# Editing a nanobody against an NAD(P)-binding domain protein

The target is an NAD(P)-binding domain-containing protein from the Terrabacteria group, possibly a single domain of it. Its site spans helices and loops, with an arginine-rich area beside a largely nonpolar patch.

Target sequence: MVSLEIQEDQMINVLVLGATGRTGRLIIDELIKQDSVQILAGLRKESDKARLAPLRKAVRSTVIDIEDEGKLQRVLHDHDIDIVVQAIRLREDIPDDALVQLEQRLRQAFPFSKEFRIVTVGGAGALRLENGQRFWETDCFPAMTLPRGAAHAKLRDYLEESSLKDSWTYLIPPPVYRPDGNRTGSYQRHSPTMAEDFFLKKEISYADFALAVADAVVKEWRGTYLISI

Starting nanobody: QVQLVESGGGLVQAGDSLRLSCAASGRTSGLIDLGWFRQAPGKERERVASIDLVEDDTDYADSVKGRFTISRDNAKRTLYLQMNTLKPEDTAVYYCAAQETLLVEYWGQGTQVTVSS

The two are predicted to dock like this:
């Protein structure tokens, strides 16, 4: 049983990247419920601030250029960020190491002595299959999402093969991942394996996945998990 | 199920404009992405332009930025690609695509665009 007195006395500073996206906003709405969490919403441009208006209450925001390590360093330091939630949806024409590069820039931008974690919204393309393929490599993987699928597989491998001392969480939604699905308030957390084919038939709403992401932040989950209803 | 039917392709001269249409029928309420792709002879299919319906955002391949515009008319359930300042390298079969989930995507049959010099 977690002591509520300990949680109320400590503030955790969370930067949300991809904050104006559907997943990012849903994660923020779950995190807002936590008295121990202070949220900074990362914006691509100032005009995106208006997209935060539907949140259940106002949160602080700042414009961030994720390609600019110096700007990242300034934000992480000035706001004493403990946790980055990485919920950026990648666009077309990305190199397959784009997420690894972003991970590396974030880590280098943190002050040397700062203990931090990065919690990432993963992708189903990174799933491992019984036949030795990754899901993004299969013939049935949709062409519309191929670059994002490949990038997520590289990121998952980078995190799992690295010596990053469990300072990361990588959460994988199933292939049926519904933006307009209901919030049921529950989910199942599955451990990663070398044969994750069972997960191809699972589903989850964005709202329930966002709950799992918020839980990963406050309960300090570490490693890879597959999250479904 | 969603069905997609492209139209508006043809033979044009370099520098001309052309507008492609993609008529959508069936149940479209669950779609999360719409897009135009193209495939030139001997080349792999590439994304030209897309609309992220969840984020309400558009994206373009670098080769067409500033020349092509993706848009939609929800009342007509139609996706458009306005192609201006066409070049011979724009010659391809153009496909309309839509996605509901990673396991469910829909494609049209394609429409040929040929740009002569």
């Amino acid at each position: 049983m977690v002591s509520l007195e300990i949680q109320e006395d400590q503030m955790i500073n969370v930067l949300v990247l991809g904050a104006t996206g559907r997943t990012g906003r849903l994660i923020i709405d779950e995190l807002i419920k936590q008295d121990s969490v202070q949220i900074l919403a990362g914006l691509r441009k100032e005009s995106d601030k208006a997209r935060l208006a539907p949140l259940r209450k106002a949160v602080r925001s700042t414009v961030i250029d994720i390609e600019d390590e110096g700007k990242l360093q300034r934000v992480l330091h000035d706001h004493d960020i403990d946790i980055v939630v990485q919920a950026i949806r990648l666009r077309e024409d990305i190199p397959d190491d784009a997420l690894v590069q972003l991970e590396q820039r974030l880590r280098q931008a943190f002050p040397f002595s700062k203990e931090f974690r990065i919690v990432t919204v993963g992708g189903a393309g990174a799933l491992r299959l019984e036949n030795g393929q990754r899901f993004w490599e299969t013939d049935c993987f949709p062409a519309m999402t191929l670059p994002r699928g490949a990038a997520h597989a590289k990121l998952r491998d980078y995190l799992e093969e690295s010596s990053l001392k469990d300072s990361w969480t990588y959460l994988i939604p199933p292939p049926v991942y519904r933006p307009d699905g209901n919030r049921t308030g529950s989910y199942q957390r599955h451990s990663p394996t070398m044969a994750e084919d069972f997960f191809l038939k699972k589903e989850i709403s964005y709202a329930d996945f966002a709950l799992a992401v918020a839980d990963a932040v406050v309960k300090e989950w570490r490693g890879t998990y597959l999250i479904s209803i | 199920q969603v069905q997609l039917v492209e139209s508006g392709g043809g033979l044009v001269q370099a520098g001309d404009s052309l507008r492609l249409s993609c008529a959508a029928s069936g149940r479209t309420s669950g779609l999360i992405d719409l897009g135009w792709f193209r495939q030139a002879p001997g080349k792999e299919r590439e994304r030209v332009a897309s609309i992220d319906l969840v984020e309400d955002d558009t994206d373009y391949a670098d080769s067409v930025k500033g020349r092509f515009t993706i848009s939609r008319d929800n009342a007509k359930r139609t996706l458009y690609l306005q192609m201006n300042t066409l070049k011979p390298e724009d010659t391809a079969v153009y496909y309309c695509a839509a996605q509901e989930t990673l396991l469910v995507e829909y494609w049209g049959q394609g429409t040929q665009v040929t740009v002569s010099s």

None of these binders has been made or tested, so all structures and binding effects are computed predictions. Numbering runs sequentially along each chain and follows no antibody scheme. Each round edits the parent sequence, the best design so far. CDR1, CDR2 and CDR3 are the binder's variable loops.

## Round 1: D57E

Binder D57, in CDR2, forms salt bridges with target R44 and R91. What happens when it grows by one carbon?

Prediction: D57E is favored by the calculation and enters the parent sequence. E57 keeps target R44 and trades R91 for R51, while binder R47 loses its salt bridge to target E92. The longer reach may suit this spot.

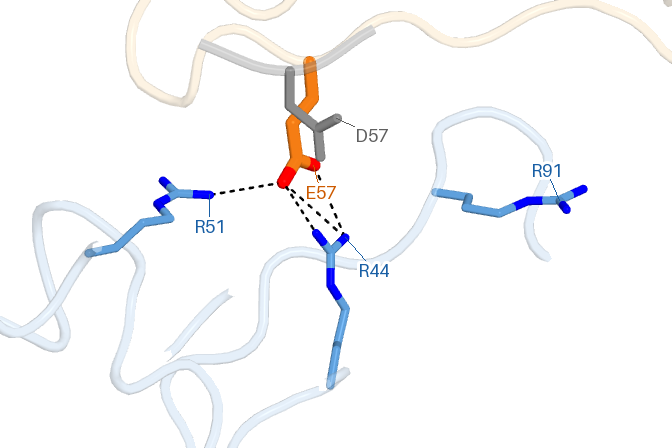
D57E beside target R44, R51 and R91, with the old side chain gray, the new one orange and target residues blue. Only one of the repeated predictions is pictured each time, with dashes for its possible hydrogen bonds; the text follows the consensus of the predictions, so the two can differ.

## Round 2: D33M, D59Y and L102I

In the binder, CDR1's D33 pairs with target R89 and touches M144, while CDR2's D59 hydrogen-bonds to the target E92 backbone. CDR3's L102 nestles among target A124, F135, F141, P142, T145 and P175. How do these edits fare together?

Prediction: The variant is predicted to bind far worse, and the parent sequence stays. It has no reliable modelled position on the target, so contacts cannot show which edit is responsible.

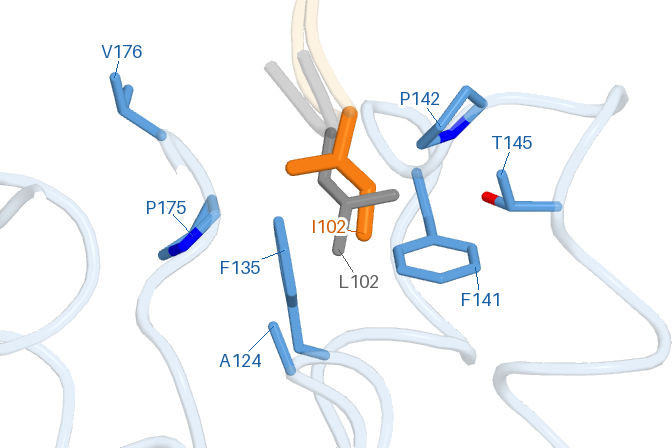
L102I with target residues including F135, F141, P142 and P175.

## Round 3: D33M

What if only binder D33 changes, giving up the charge that pairs with target R89 while sitting next to M144?

Prediction: Alone, D33M is expected to help greatly, and it is carried forward. M33 rests against target M144. Binder R47 regains its salt bridge to target E92, binder S50 hydrogen-bonds to that same glutamate, and binder E55 meets target R89. A nonpolar neighbor probably suits M144 better than a carboxylate does. The loss in round 2 therefore points to D59Y, L102I or both.

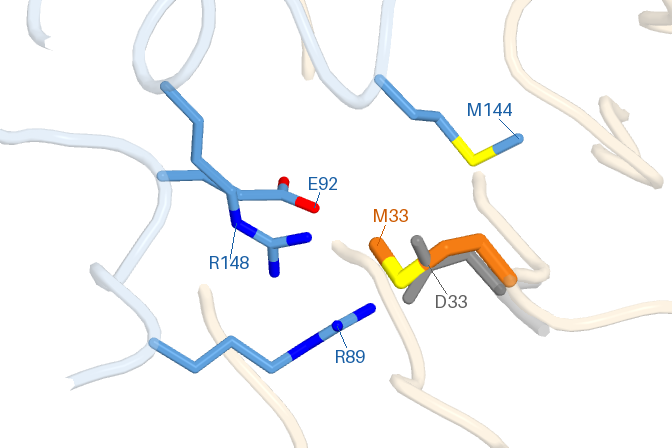
D33M with target R89, E92, M144 and R148.

## Round 4: S50T, E57K and T101Y

In the binder's CDR2, S50 hydrogen-bonds to target E92, and E57 pairs with target R44 and R51. CDR3's T101 touches target V176. What comes of an added methyl, a reversed charge and a new ring?

Prediction: The calculation strongly disfavors the set, and it is dropped. T50 loses the hydrogen bond, and K57 brings positive charge near target R44 and R51. Either could outweigh the new contacts of Y101 with target Y177 and R178, though no edit is isolated.

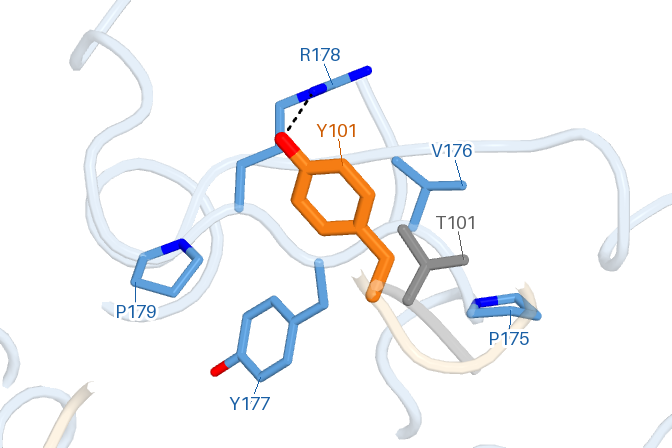
T101Y with target P175, V176, Y177, R178 and P179.

## Round 5: L34V

Binder L34, in CDR1, only grazes target M144. Does a shorter side chain matter?

Prediction: Modelled binding is about the same, so the parent sequence keeps leucine. V34 is just as marginal to the interface, which likely explains the result.

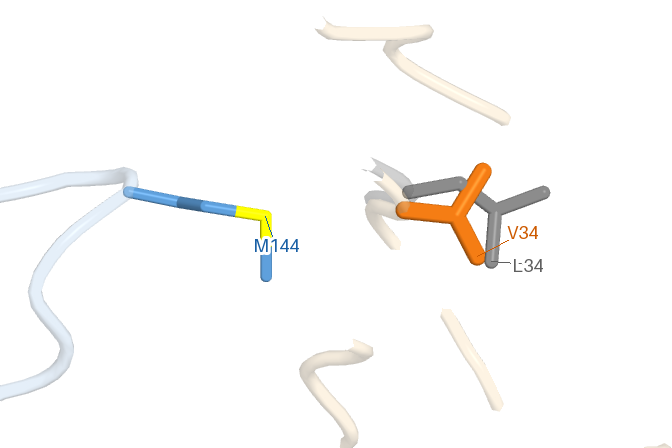
L34V with target M144.

## Round 6: A98I

Binder A98, in CDR3, also makes scant contact with target M144. What does a bulkier residue do here?

Prediction: A98I is expected to hurt and is not kept. I98 still hardly reaches M144, while binder D59 gains a salt bridge with target R91 and nears the like-charged target D93. These contacts offer no clear explanation; the bulk may crowd the binder's own loops.

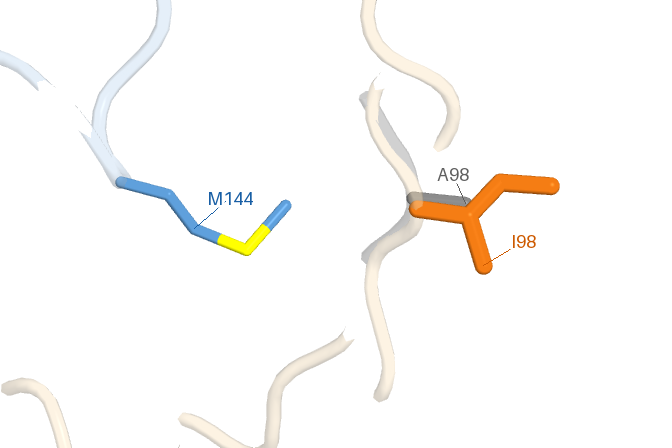
A98I with target M144.

## Round 7: E55T

Binder E55, in CDR2, lies against target G21 and R89 and hydrogen-bonds to the R22 backbone. How does threonine compare?

Prediction: Binding is predicted to be far worse, and E55 stays. The variant cannot be placed on the target with confidence. A short, branched, neutral side chain plausibly lacks both the reach and the charge for this arginine-rich area.

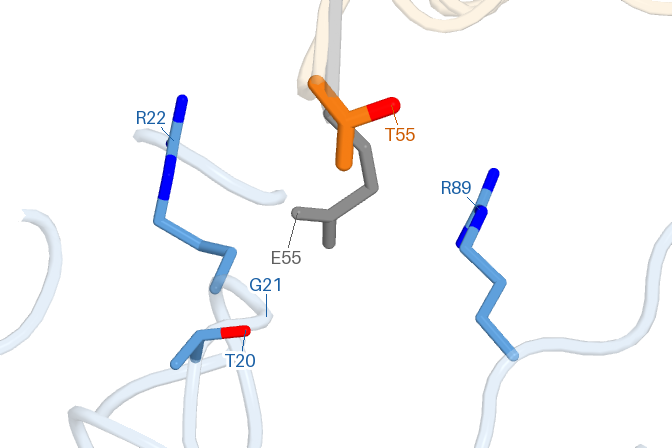
E55T, laid onto the earlier design's pose, with target T20, G21, R22 and R89.

## Round 8: G35N, S50T and D52T

Binder G35, in CDR1, skims target M144. In CDR2, S50 hydrogen-bonds to target E92, and D52 forms a salt bridge with target R89. What follows from changing all three?

Prediction: The combination is heavily disfavored by the calculation and is discarded. No dependable arrangement of the complex emerges. Removing the D52 charge is one possible cause, but S50T also appears in round 4, and the effects cannot be separated.

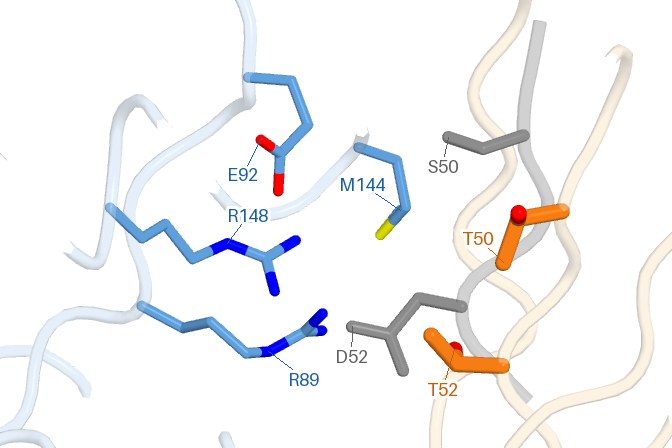
D52T and S50T with target R89, E92, M144 and R148.

## Round 9: A98G

What if binder A98, at the fringe of target M144, loses its methyl group?

Prediction: Little change in binding is expected, and the parent sequence stands. G98 remains peripheral, with some contacts gained and others lost elsewhere. This position seems to tolerate shrinking better than growing.

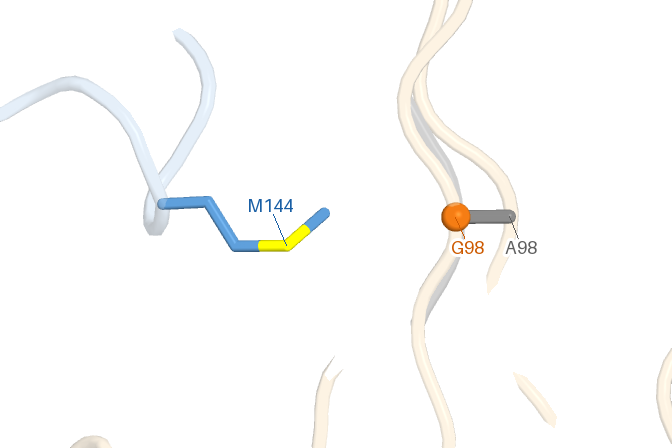
A98G with target M144.

## Round 10: L34W, E55M and L102Q

Binder L34 brushes target M144, and binder E55 engages target G21, R22 and R89. Binder L102 fills the patch around target F135, F141 and P175. How does the design respond to these replacements?

Prediction: It is predicted to bind worse, so none is adopted. W34 stays marginal, while M55 keeps G21 and R89 but loses the hydrogen bond to R22. Q102 retains F141 and P175 and hydrogen-bonds to T145, yet gives up target A124, F135 and P142. A polar amide probably fits this patch poorly, although the other edits may contribute.

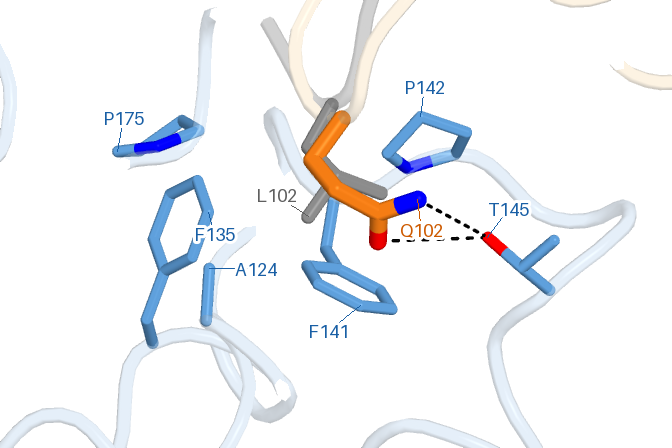
L102Q with target A124, F135, F141, P142, T145 and P175.

## Round 11: L103I

Binder L103, in CDR3, sits against target F135 and P175. Does moving its branch point make a difference?

Prediction: The edit is expected to hurt badly, and leucine remains. I103 touches F135 but no longer P175, and binder E105 loses its packing against target A143. Since both isomers are nonpolar, shape is the likely issue.

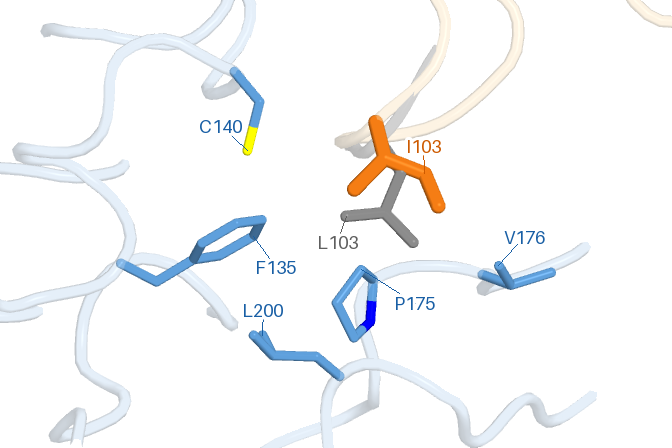
L103I with target F135, C140, P175, V176 and L200.

## Round 12: L103G

What about removing the binder's L103 side chain from target F135 and P175 altogether?

Prediction: This too is strongly disfavored by the calculation and is set aside. G103 merely grazes target P142, and neighboring binder L102 loses target A124 and its backbone hydrogen bond to P175. L103 appears both to cover the patch and to steady its neighbor.

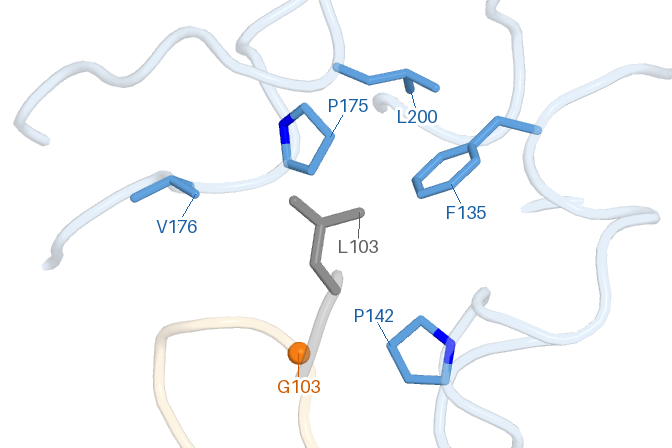
L103G with target F135, P142, P175, V176 and L200.

## Round 13: L34G

Binder L34 has only a glancing contact with target M144. What happens with no side chain there?

Prediction: The calculation is essentially indifferent, and the parent sequence is unchanged. G34 stays on the margin. Binder V54 loses a backbone hydrogen bond to target R22, and binder R47 a salt bridge to target D93, apparently at little cost.

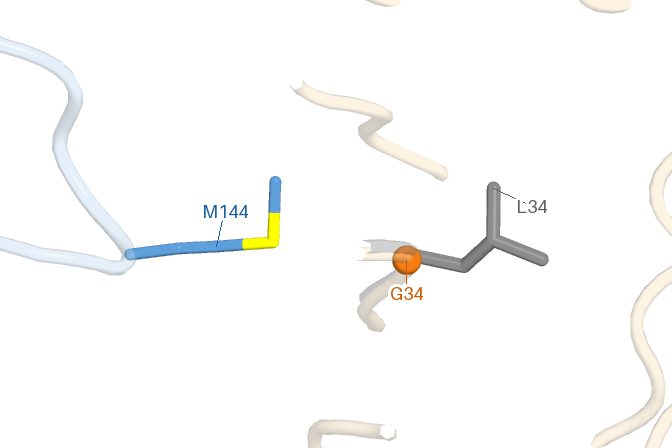
L34G with target M144.

## Round 14: S29D, E57Y and T101N

Binder S29, in CDR1, has no lasting contact with the target. Binder E57 pairs with target R44 and R51, and binder T101 touches target V176. What is the joint effect of these edits?

Prediction: The variant is predicted to bind better and becomes the parent sequence. Y57 leaves the salt bridges behind, lies along target R91, and hydrogen-bonds to target R148 and the L90 backbone. D29 still has no steady partner, and N101 keeps V176. The new contacts suggest tyrosine as a contributor, but no edit can be credited alone.

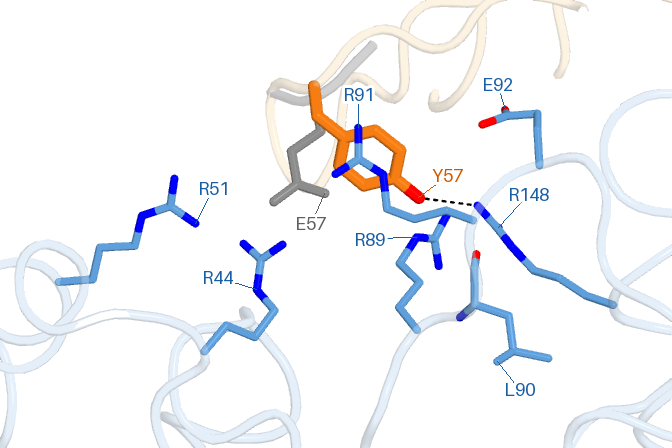
E57Y with target residues including R44, R51, L90, R91 and R148.

## Round 15: Y57F

Binder Y57 leans on target R91 and hydrogen-bonds to L90 and R148. What does removing its hydroxyl do?

Prediction: Computed binding holds roughly level, and tyrosine is retained. F57 loses those hydrogen bonds but stays against R91, while binder D59 regains a bond to the target E92 backbone. The ring may matter more than the hydroxyl, or nearby gains may compensate.

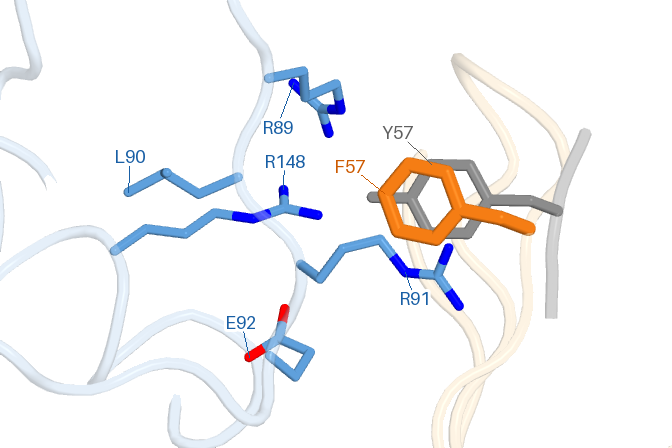
Y57F with target R89, L90, R91, E92 and R148.

## Round 16: Q99E

Binder Q99, in CDR3, contacts target P142 and hydrogen-bonds to T145. How does an acid compare with the amide?

Prediction: Q99E is expected neither to help nor to hurt much, and it is not carried forward. E99 preserves both interactions, probably because it has a similar shape and can still accept a hydrogen bond.

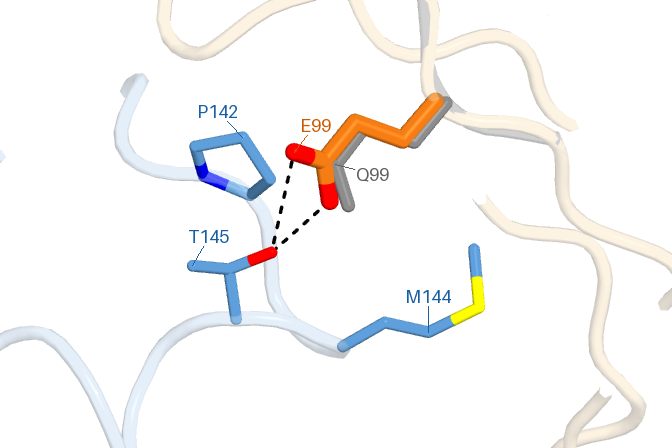
Q99E with target P142, M144 and T145.

## Round 17: L34M

Does flexible methionine change anything where binder L34 skirts target M144?

Prediction: The variant is predicted to bind about as well as the parent sequence, which stays. Like valine and glycine here, M34 scarcely meets the target, suggesting that this side chain adds little to the interface.

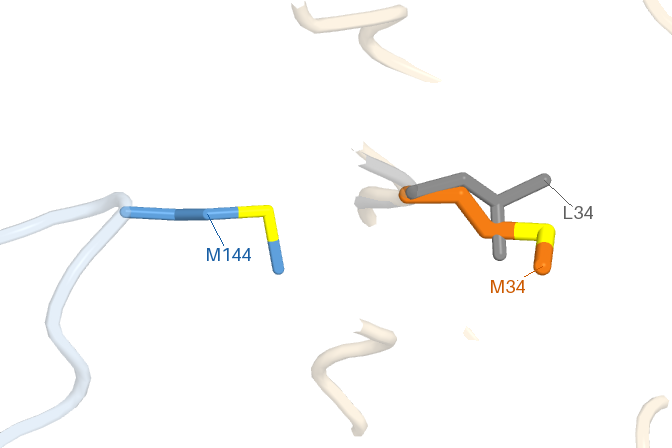
L34M with target M144.

## Which design comes out ahead?

The round 14 design is the best overall and is predicted to bind far better than the start, with a confidently modelled interface. It carries S29D, D33M, D57Y (by way of glutamate) and T101N.

Final sequence: QVQLVESGGGLVQAGDSLRLSCAASGRTDGLIMLGWFRQAPGKERERVASIDLVEDYTDYADSVKGRFTISRDNAKRTLYLQMNTLKPEDTAVYYCAAQENLLVEYWGQGTQVTVSS

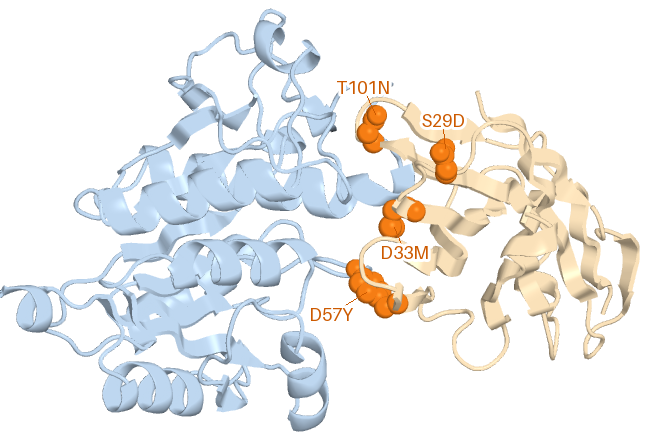
The final complex, with the target pale blue, the binder pale orange and side chains that differ from the start as orange spheres.

## What does this target want from a binder?

The predictions favor nonpolar side chains of the proper shape on the nonpolar patch: leucines at binder 102 and 103 against target F135 and P175, and methionine at binder 33 against target M144. D33M is the clearest gain from a single edit, even though it removes a salt bridge.

In the charged area, the favored designs keep binder D52 paired with target R89, binder E55 at the target R22 backbone, and binder S50 bonded to target E92. The evidence for 50 and 52 comes only from combined edits. Binder 57 accommodates an aromatic ring against target R91, with or without a hydroxyl. Binder 34 tolerates varied side chains, and 99 takes an amide or an acid.

The predictions argue against isoleucine or glycine at binder 103, threonine at 55 and a bulky isoleucine at 98. Less certainly, because other edits accompany them, they also discourage a positive charge at 57 and replacements for L102.